Side-chain changes in a minibinder modelled against sucrase ferredoxin

The target was sucrase ferredoxin from Actinomycetes, possibly a single domain of the protein.

Target sequence: MTVRCSVASEQRGEPLAGTASTVRHFLLLEDPGPWGPEILRSQRLPGPVREPLLHWHRELGVRPLLIRRPGRYLTGPRRVFVINARYGWCETTTVDNLAEVAQFDLDGIVGGAGVGLSAHHEPVLLVCTHGRHDACCAERGRPLAAAIAARWPDLTWESSHLGGDRFAANLLVMPQAHSYGRLTPDEAPDVVADHLAGLLTLPHYRGHCTVPWPEQAAEHALRERLGLREVDAVRVQRLRRDGTLFSVTLSAEGRTYRVDVRHQARPPELLTCHSTVPSGAVNYDLVALTRLN

Starting binder sequence: MKIKYKGKTVEELEKEFADALKKKGIDPNEDRQFIEIIEIFPQAMLGLNIELEQIKSEEEKKEFAKKKDEVIKEFYEKLKKLLK

Modelled complex:
Amino acid sequence: MTVRCSVASEQRGEPLAGTASTVRHFLLLEDPGPWGPEILRSQRLPGPVREPLLHWHRELGVRPLLIRRPGRYLTGPRRVFVINARYGWCETTTVDNLAEVAQFDLDGIVGGAGVGLSAHHEPVLLVCTHGRHDACCAERGRPLAAAIAARWPDLTWESSHLGGDRFAANLLVMPQAHSYGRLTPDEAPDVVADHLAGLLTLPHYRGHCTVPWPEQAAEHALRERLGLREVDAVRVQRLRRDGTLFSVTLSAEGRTYRVDVRHQARPPELLTCHSTVPSGAVNYDLVALTRLN
Amino acid sequence: MKIKYKGKTVEELEKEFADALKKKGIDPNEDRQFIEIIEIFPQAMLGLNIELEQIKSEEEKKEFAKKKDEVIKEFYEKLKKLLK
Repeated sequence: MTVRCSVASEQRGEPLAGTASTVRHFLLLEDPGPWGPEILRSQRLPGPVREPLLHWHRELGVRPLLIRRPGRYLTGPRRVFVINARYGWCETTTVDNLAEVAQFDLDGIVGGAGVGLSAHHEPVLLVCTHGRHDACCAERGRPLAAAIAARWPDLTWESSHLGGDRFAANLLVMPQAHSYGRLTPDEAPDVVADHLAGLLTLPHYRGHCTVPWPEQAAEHALRERLGLREVDAVRVQRLRRDGTLFSVTLSAEGRTYRVDVRHQARPPELLTCHSTVPSGAVNYDLVALTRLN
Repeated sequence: MKIKYKGKTVEELEKEFADALKKKGIDPNEDRQFIEIIEIFPQAMLGLNIELEQIKSEEEKKEFAKKKDEVIKEFYEKLKKLLK
């Protein structure tokens, strides 16, 4: 029996908020595919780049992703993006062969240093379409990518696995790494247009990848309570953990708030379309929201 | 299933490092770096368990076991760095 993980997640009412993977650095490598289940061990990557990619991932927290244009065109040199989501920048270049990426020097990226490529000031829109990783990503992601590319062809890329397959279709907006889920092709143009104008669409917003899940959940709860859509309207000041209770101090509109969320393990469920063994996802449920001043 | 590294469970390692932070005058309940490490590790383990279900061959299972050990080692090394 084939279970669509995205449909099951919707039917059980699983929250989107506070579910974005915590990743602060990305390396995007253009490759038209086809993509295997796991990109770091894929034959698509030249041998010389494999160990540098593993090193950067392990030591510097750089998440590698394969990207491609919707329709899988490769009409010239391969695009490479280096993204520091923590500091909000993107640098880019083109290479004739991905083996050239092994020569990059990313050592300063954790501290915010540029990597010696050209500054890229436009957003990069990533839609997960990695079907060999999860069928829901391909089934829901391809129409989403096409709808977004119809309006922003220069900004839009399909990407390999982003996490959160059960929330497909997923969109990640770079360089700041804001994550959206359960987007449909009909909704996407307005969501993207609002985001490019600096406004989050909260019903689809999973969180900011640069912060841990309890901060994402707390920020989302405050934004919903106060109707705060502007991307920079909320700033996290402090995180406290007491067992399963997380107290997040946030500032917004000149005031300070404490949002208490509780780590809650969900009943085991099938979390991907290919899973045959239930696993327990985690949510951070709102306990209290208190204005401090 | 209990995951162990050097004979200790993840929970035992968390407590050991929390106690060590306290001895250095750092409150582990308010240390963002410690909290992030503790919150990220279950995400990584969940992803690996999902990957395991997609593996069919014995050769791939051996490579997966090495990957699992690497993730556990990375968790431990991040905690060690925090104490330095």

All structures and effects were computed, with a predicted interface rather than an assay deciding each outcome.

The first candidate was R32H+E36Y+K67I. In the starting design, the initial reference, binder R32, E36 and K67 formed salt bridges with target E215, R24 and E38, respectively. The candidate was flagged as probably looser than the reference. H32 hydrogen-bonded to target E215, Y36 lay against target T22, R24 and P212, and I67 only grazed target R41. The new contacts apparently did not compensate for the lost charge pairs.

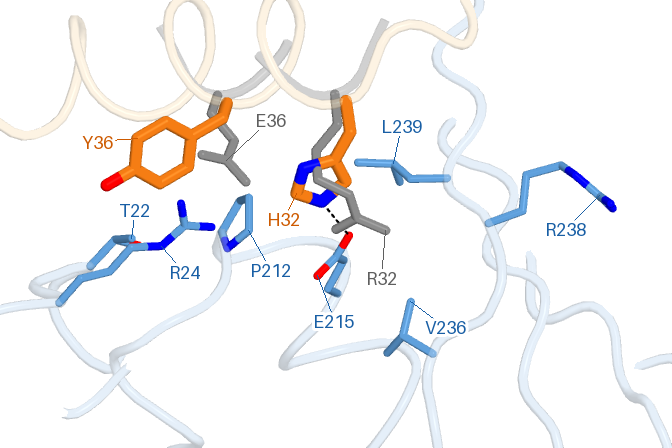
R32H and E36Y near target R24, P212 and E215, with old side chains in gray, new ones in orange and target residues in blue. Only one of the repeated predictions is pictured each time, with dashes for its possible hydrogen bonds; the text follows the consensus of the predictions, so the two can differ.

L13I altered a first-helix residue that had no persistent target contact. This variant was predicted to bind about as well as the reference. I13 also stayed off the target, consistent with a conservative exchange outside the interface, although binder E30 lost its salt bridge to target R238.

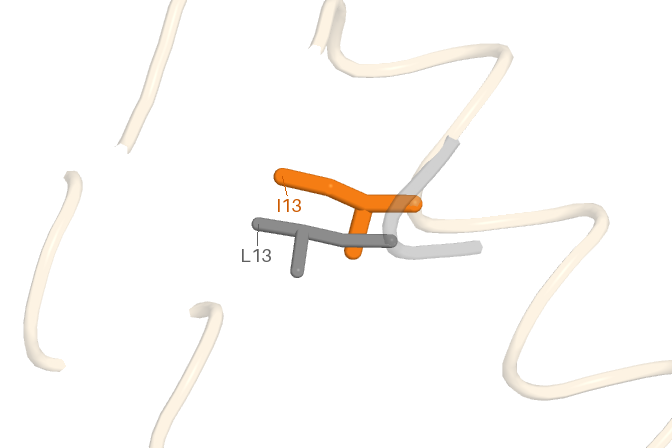
L13I, with no target residue close enough to be drawn.

P42Y replaced a second-helix proline that did not engage the target. The substitution enhanced predicted affinity and was carried into the reference. Y42 made no lasting contact either, but binder L46 moved from target L271 to W213, and binder E53 gained a hydrogen bond to target S279. Proline lacks the backbone NH used in helical hydrogen bonding, so its removal may have let the helix sit better.

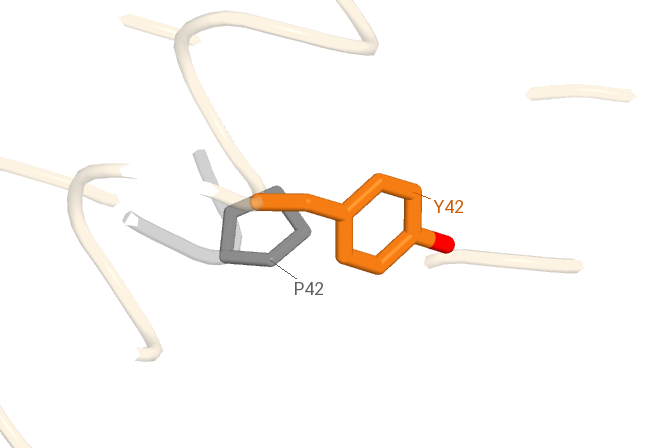
P42Y, with no target residue within drawing range.

Q43R changed a glutamine that hydrogen-bonded to target T22 and rested against target W213. This form was predicted to grip the target about as tightly as the reference. R43 kept only the W213 contact, and the binder repositioned, bringing its I35 against target F246 and its E39 into a hydrogen bond with target H263. Gains and losses seemed to cancel.

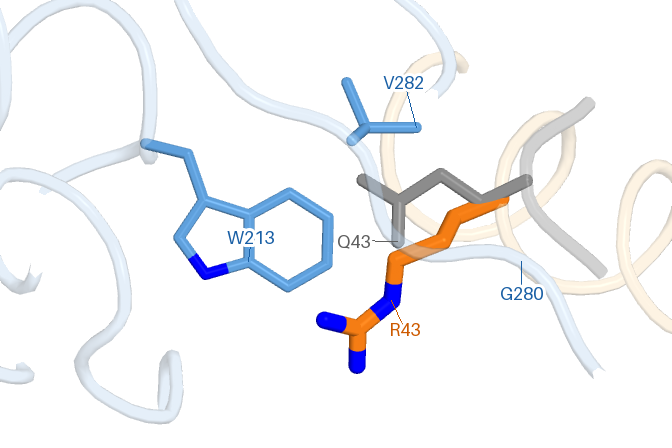
Q43R near target W213, G280 and V282, with the old binder overlaid on the new pose.

In R32E+E39D+E74K, the original R32 paired with target E215, E39 touched target F246 and hydrogen-bonded to target Y284, and E74 skimmed target H57 and R58. The candidate was flagged as probably looser than the reference. E32 lay against target R238 and L239 instead, the shorter D39 kept the Y284 bond but left F246, and K74 bonded to the target H57 backbone. Losing the E215 pairing, along with salt bridges from binder D27 and K81, plausibly contributed.

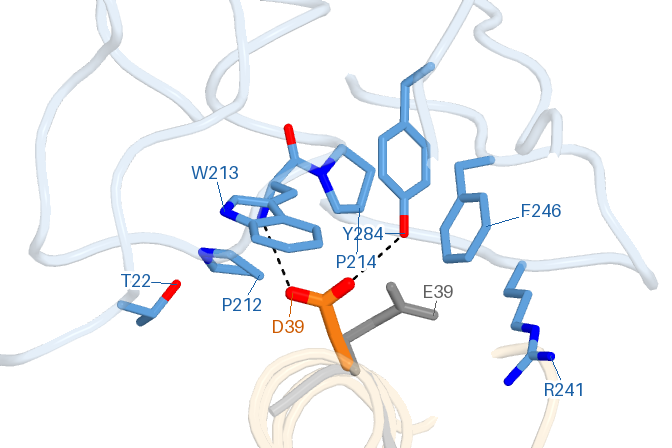
E39D among target P212, W213, F246 and Y284.

I40L+Q43R+K68R combined changes at I40, which touched target T22, at Q43, which engaged target T22 and W213, and at K68, which lay off the interface. The variant showed no clear difference from the reference in predicted binding. The binder resettled with L40 and R43 against target W213, while R68 stayed uninvolved. R43 also approached target R166, where repulsion may have offset any gain.

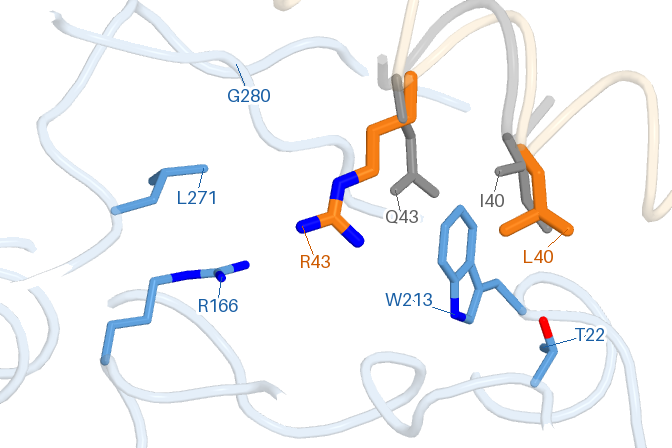
I40L and Q43R near target T22, R166 and W213, with the old binder overlaid on the new pose.

E30W+Q43V+E74Y replaced E30, which bridged to target R238 and R240, Q43, the partner of target T22 and W213, and E74, at the edge of target R58. The substitutions were roughly neutral for predicted affinity. In an altered pose, W30 lay along target R238, L239 and R240, V43 met target W213 and V282, and Y74 remained peripheral. Nonpolar contact may have substituted for the lost polar interactions.

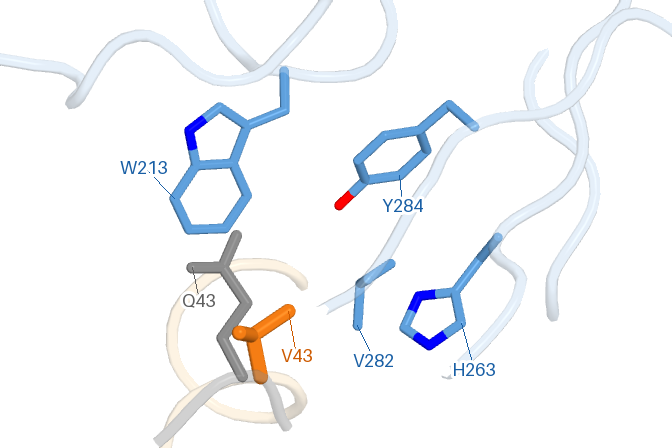
Q43V near target W213 and V282, with the old binder overlaid on the new pose.

E39S+E53K+K81L changed the residues hydrogen-bonded to target Y284 (E39) and to target S275 and S279 (E53), and the lysine paired with target E59 (K81). This form was expected to hold the target about as firmly as the reference. S39 and L81 made only glancing contact, and K53 had no consistent partner. The binder shifted and gained contacts with target T22, L239 and F246, suggesting that the lost interactions were replaceable.

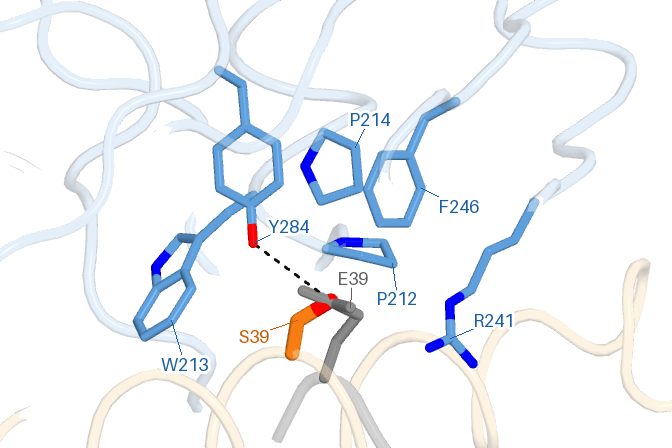
E39S near target W213, P214, F246 and Y284.

Before E14P+K67Q+E70Q, binder E14 and K67 formed salt bridges with target R241 and E38, and E70 brushed target R58. The candidate was flagged as probably far looser than the reference. It could not be placed reliably on the target, so its contacts were unknown. Proline at 14 would both remove a charge pair and strain the first helix, making it a plausible but unisolated cause.

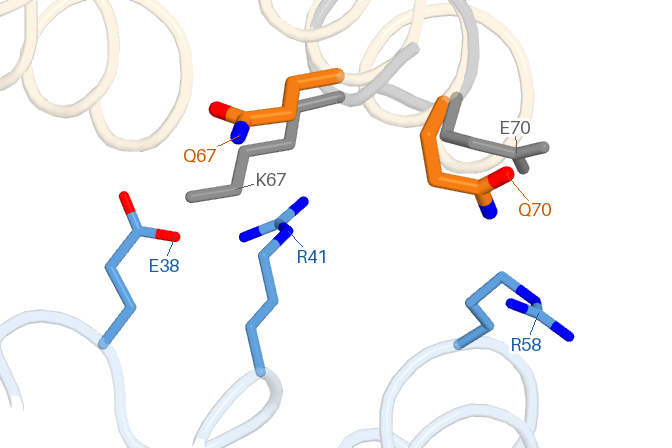
K67Q and E70Q with target E38, R41 and R58.

I40Q+Q43R+L46H altered successive turns of the second helix, where I40 touched target T22, Q43 engaged target T22 and W213, and L46 met target W213. The variant was a stronger predicted binder and became the reference. In a new orientation, Q40 and R43 lay against target W213, with R43 also touching target V282 and hydrogen-bonding to target Y284. H46 contacted target A265 and G280 and bonded to the target R266 backbone. Since Q43R alone had been neutral, the gain probably needed Q40, H46 or both, with histidine supplying a polar anchor that leucine could not.

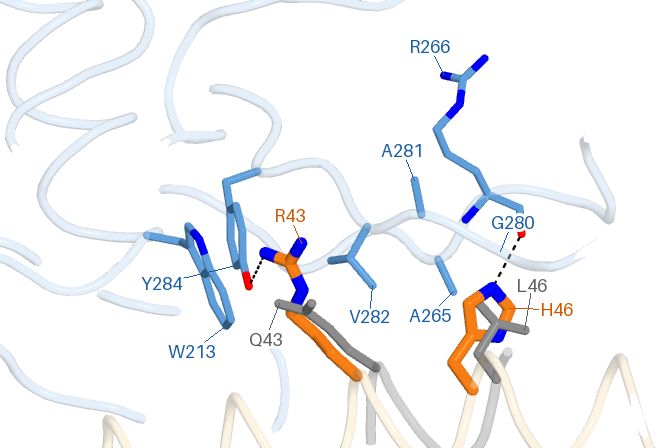
Q43R and L46H near target W213, A265, R266 and V282, with the old binder overlaid on the new pose.

R32D+Q40S+V71A changed the salt-bridge partner of target E215 (R32), a contact with target W213 (Q40) and a residue outside the interface (V71). The substitutions reduced predicted affinity. S40 still touched target W213 and A71 remained away from the target, but D32 sat against target P212 and near E215. Turning attraction into repulsion was the likeliest cause, consistent with the earlier candidates that replaced R32.

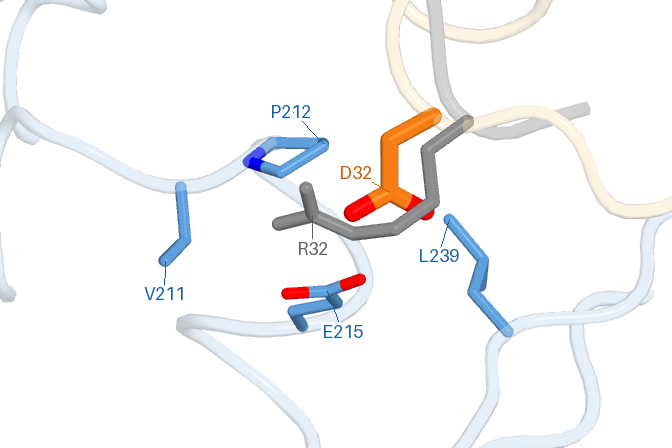
R32D near target V211, P212, E215 and L239.

E14R+I35D+E36D involved E14 and E36, paired with target R241 and R24, and I35, which nestled against target L239, R240, R241 and F246. This form was predicted to grip far less tightly than the reference, and no dependable binding arrangement emerged. R14 would face a like charge, D35 would put a carboxylate on a largely nonpolar patch, and D36 would have less reach. Any of these could have contributed.

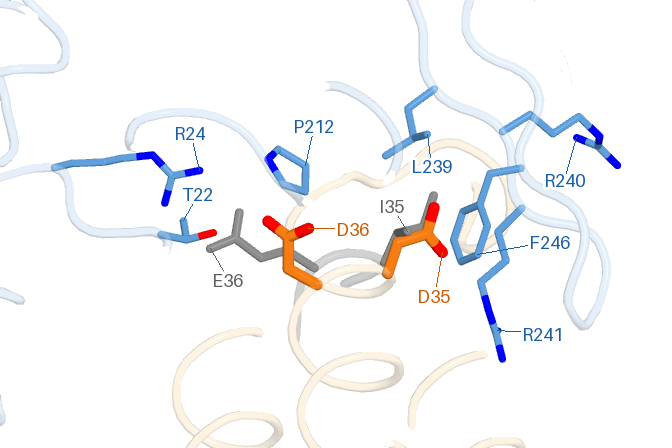
I35D and E36D near target R24, L239 and F246, with the variant overlaid on the earlier design's pose.

E14D+Q33E+K67Y changed the partner of target R241 (E14) and two residues with no stable contact in the reference (Q33 and K67). The candidate was flagged as probably tighter and became the reference. D14 preserved the salt bridge, while E33 and Y67 stayed off the target. Binder N29 and E36 gained contacts with target R241 and T22, respectively, but binder R43 lost its bond to target Y284. The contacts did not clearly explain the gain.

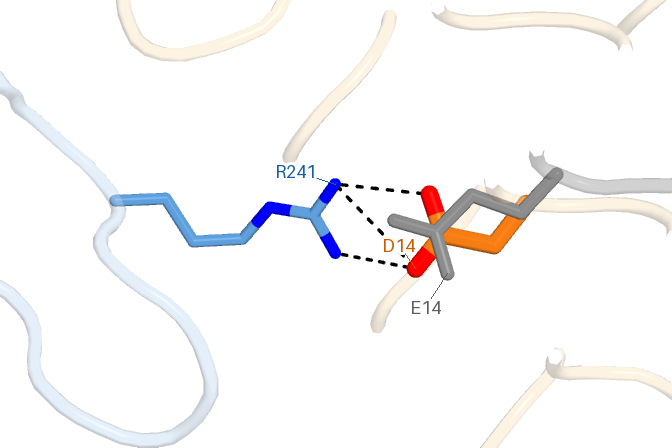
E14D beside target R241.

In E36K+I38P+R43H, the original E36 paired with target R24, I38 grazed target R241, and R43 touched target W213 and V282 and bonded to the target G280 backbone. The variant was a much weaker predicted binder than the reference. H43 kept the W213 and V282 contacts and bonded to target Y284, but K36 faced the like charge of target R24, and P38 sat within the main binding helix. Repulsion and helix distortion probably outweighed a new salt bridge from binder E33 to target R24.

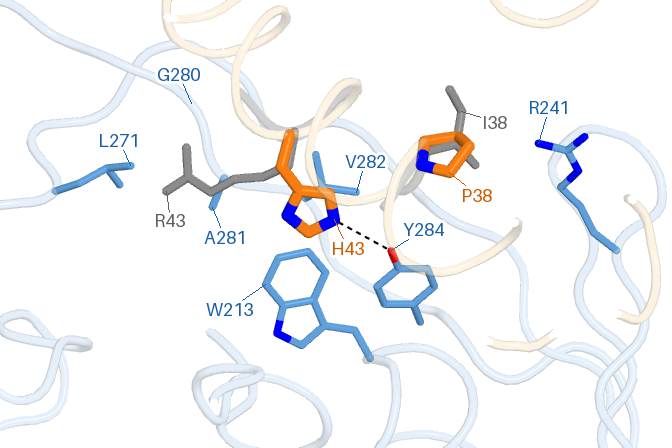
R43H and I38P near target W213, R241, V282 and Y284.

E51P replaced a glutamate that lay against target V277 and S279 and hydrogen-bonded to S279. The substitution reduced predicted affinity. P51 lost these contacts, and farther along the helix, binder R32 and E36 lost packing against the target. Proline probably disturbed the helix as well as removing a useful side chain.

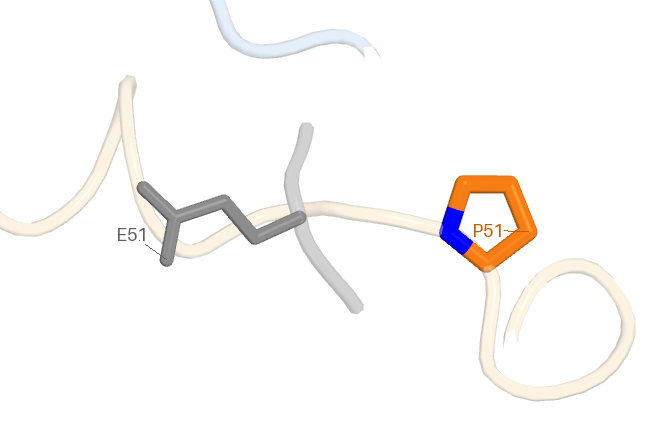
E51P, with the old binder overlaid on the new pose and no target residue close enough to be drawn.

The best design overall was therefore the reference carrying E14D+Q33E+I40Q+P42Y+Q43R+L46H+K67Y. It had a confidently modelled interface and was predicted to bind far better than the starting design.

Final binder sequence: MKIKYKGKTVEELDKEFADALKKKGIDPNEDREFIEIIEQFYRAMHGLNIELEQIKSEEEKKEFAKYKDEVIKEFYEKLKKLLK

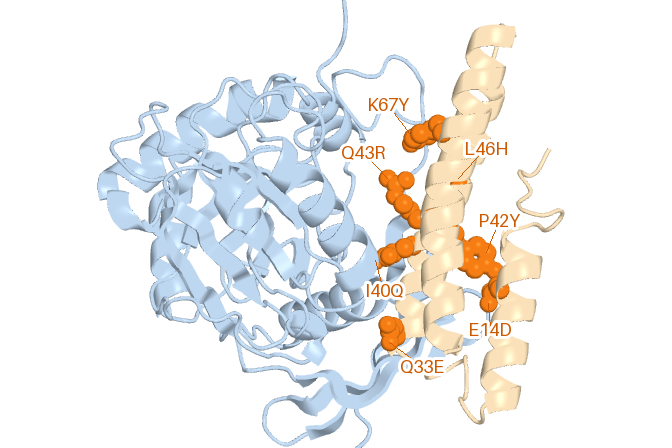
The final complex, with the target in pale blue, the binder in pale orange and side chains that differ from the start as orange spheres.

Taken together, the predictions favored an uninterrupted second helix with charges matched to the target. The preferred binder had acidic residues at 14 and 36 for target R241 and R24, arginine at 32 for target E215, and a hydrophobic residue at 35 for target L239 and F246. Farther along, it placed Q40 and R43 against target W213, H46 at the target R266 backbone, and E51 at target V277 and S279. Most of these preferences were inferred from combined changes. Binder D27 and E30 paired with target R240 and E39 bonded to target H263 and Y284, but these interactions appeared dispensable, and position 43 accepted several side chains. The predictions disfavored proline within the helices, charge reversal at 14, 32 or 36, and an acidic residue at 35.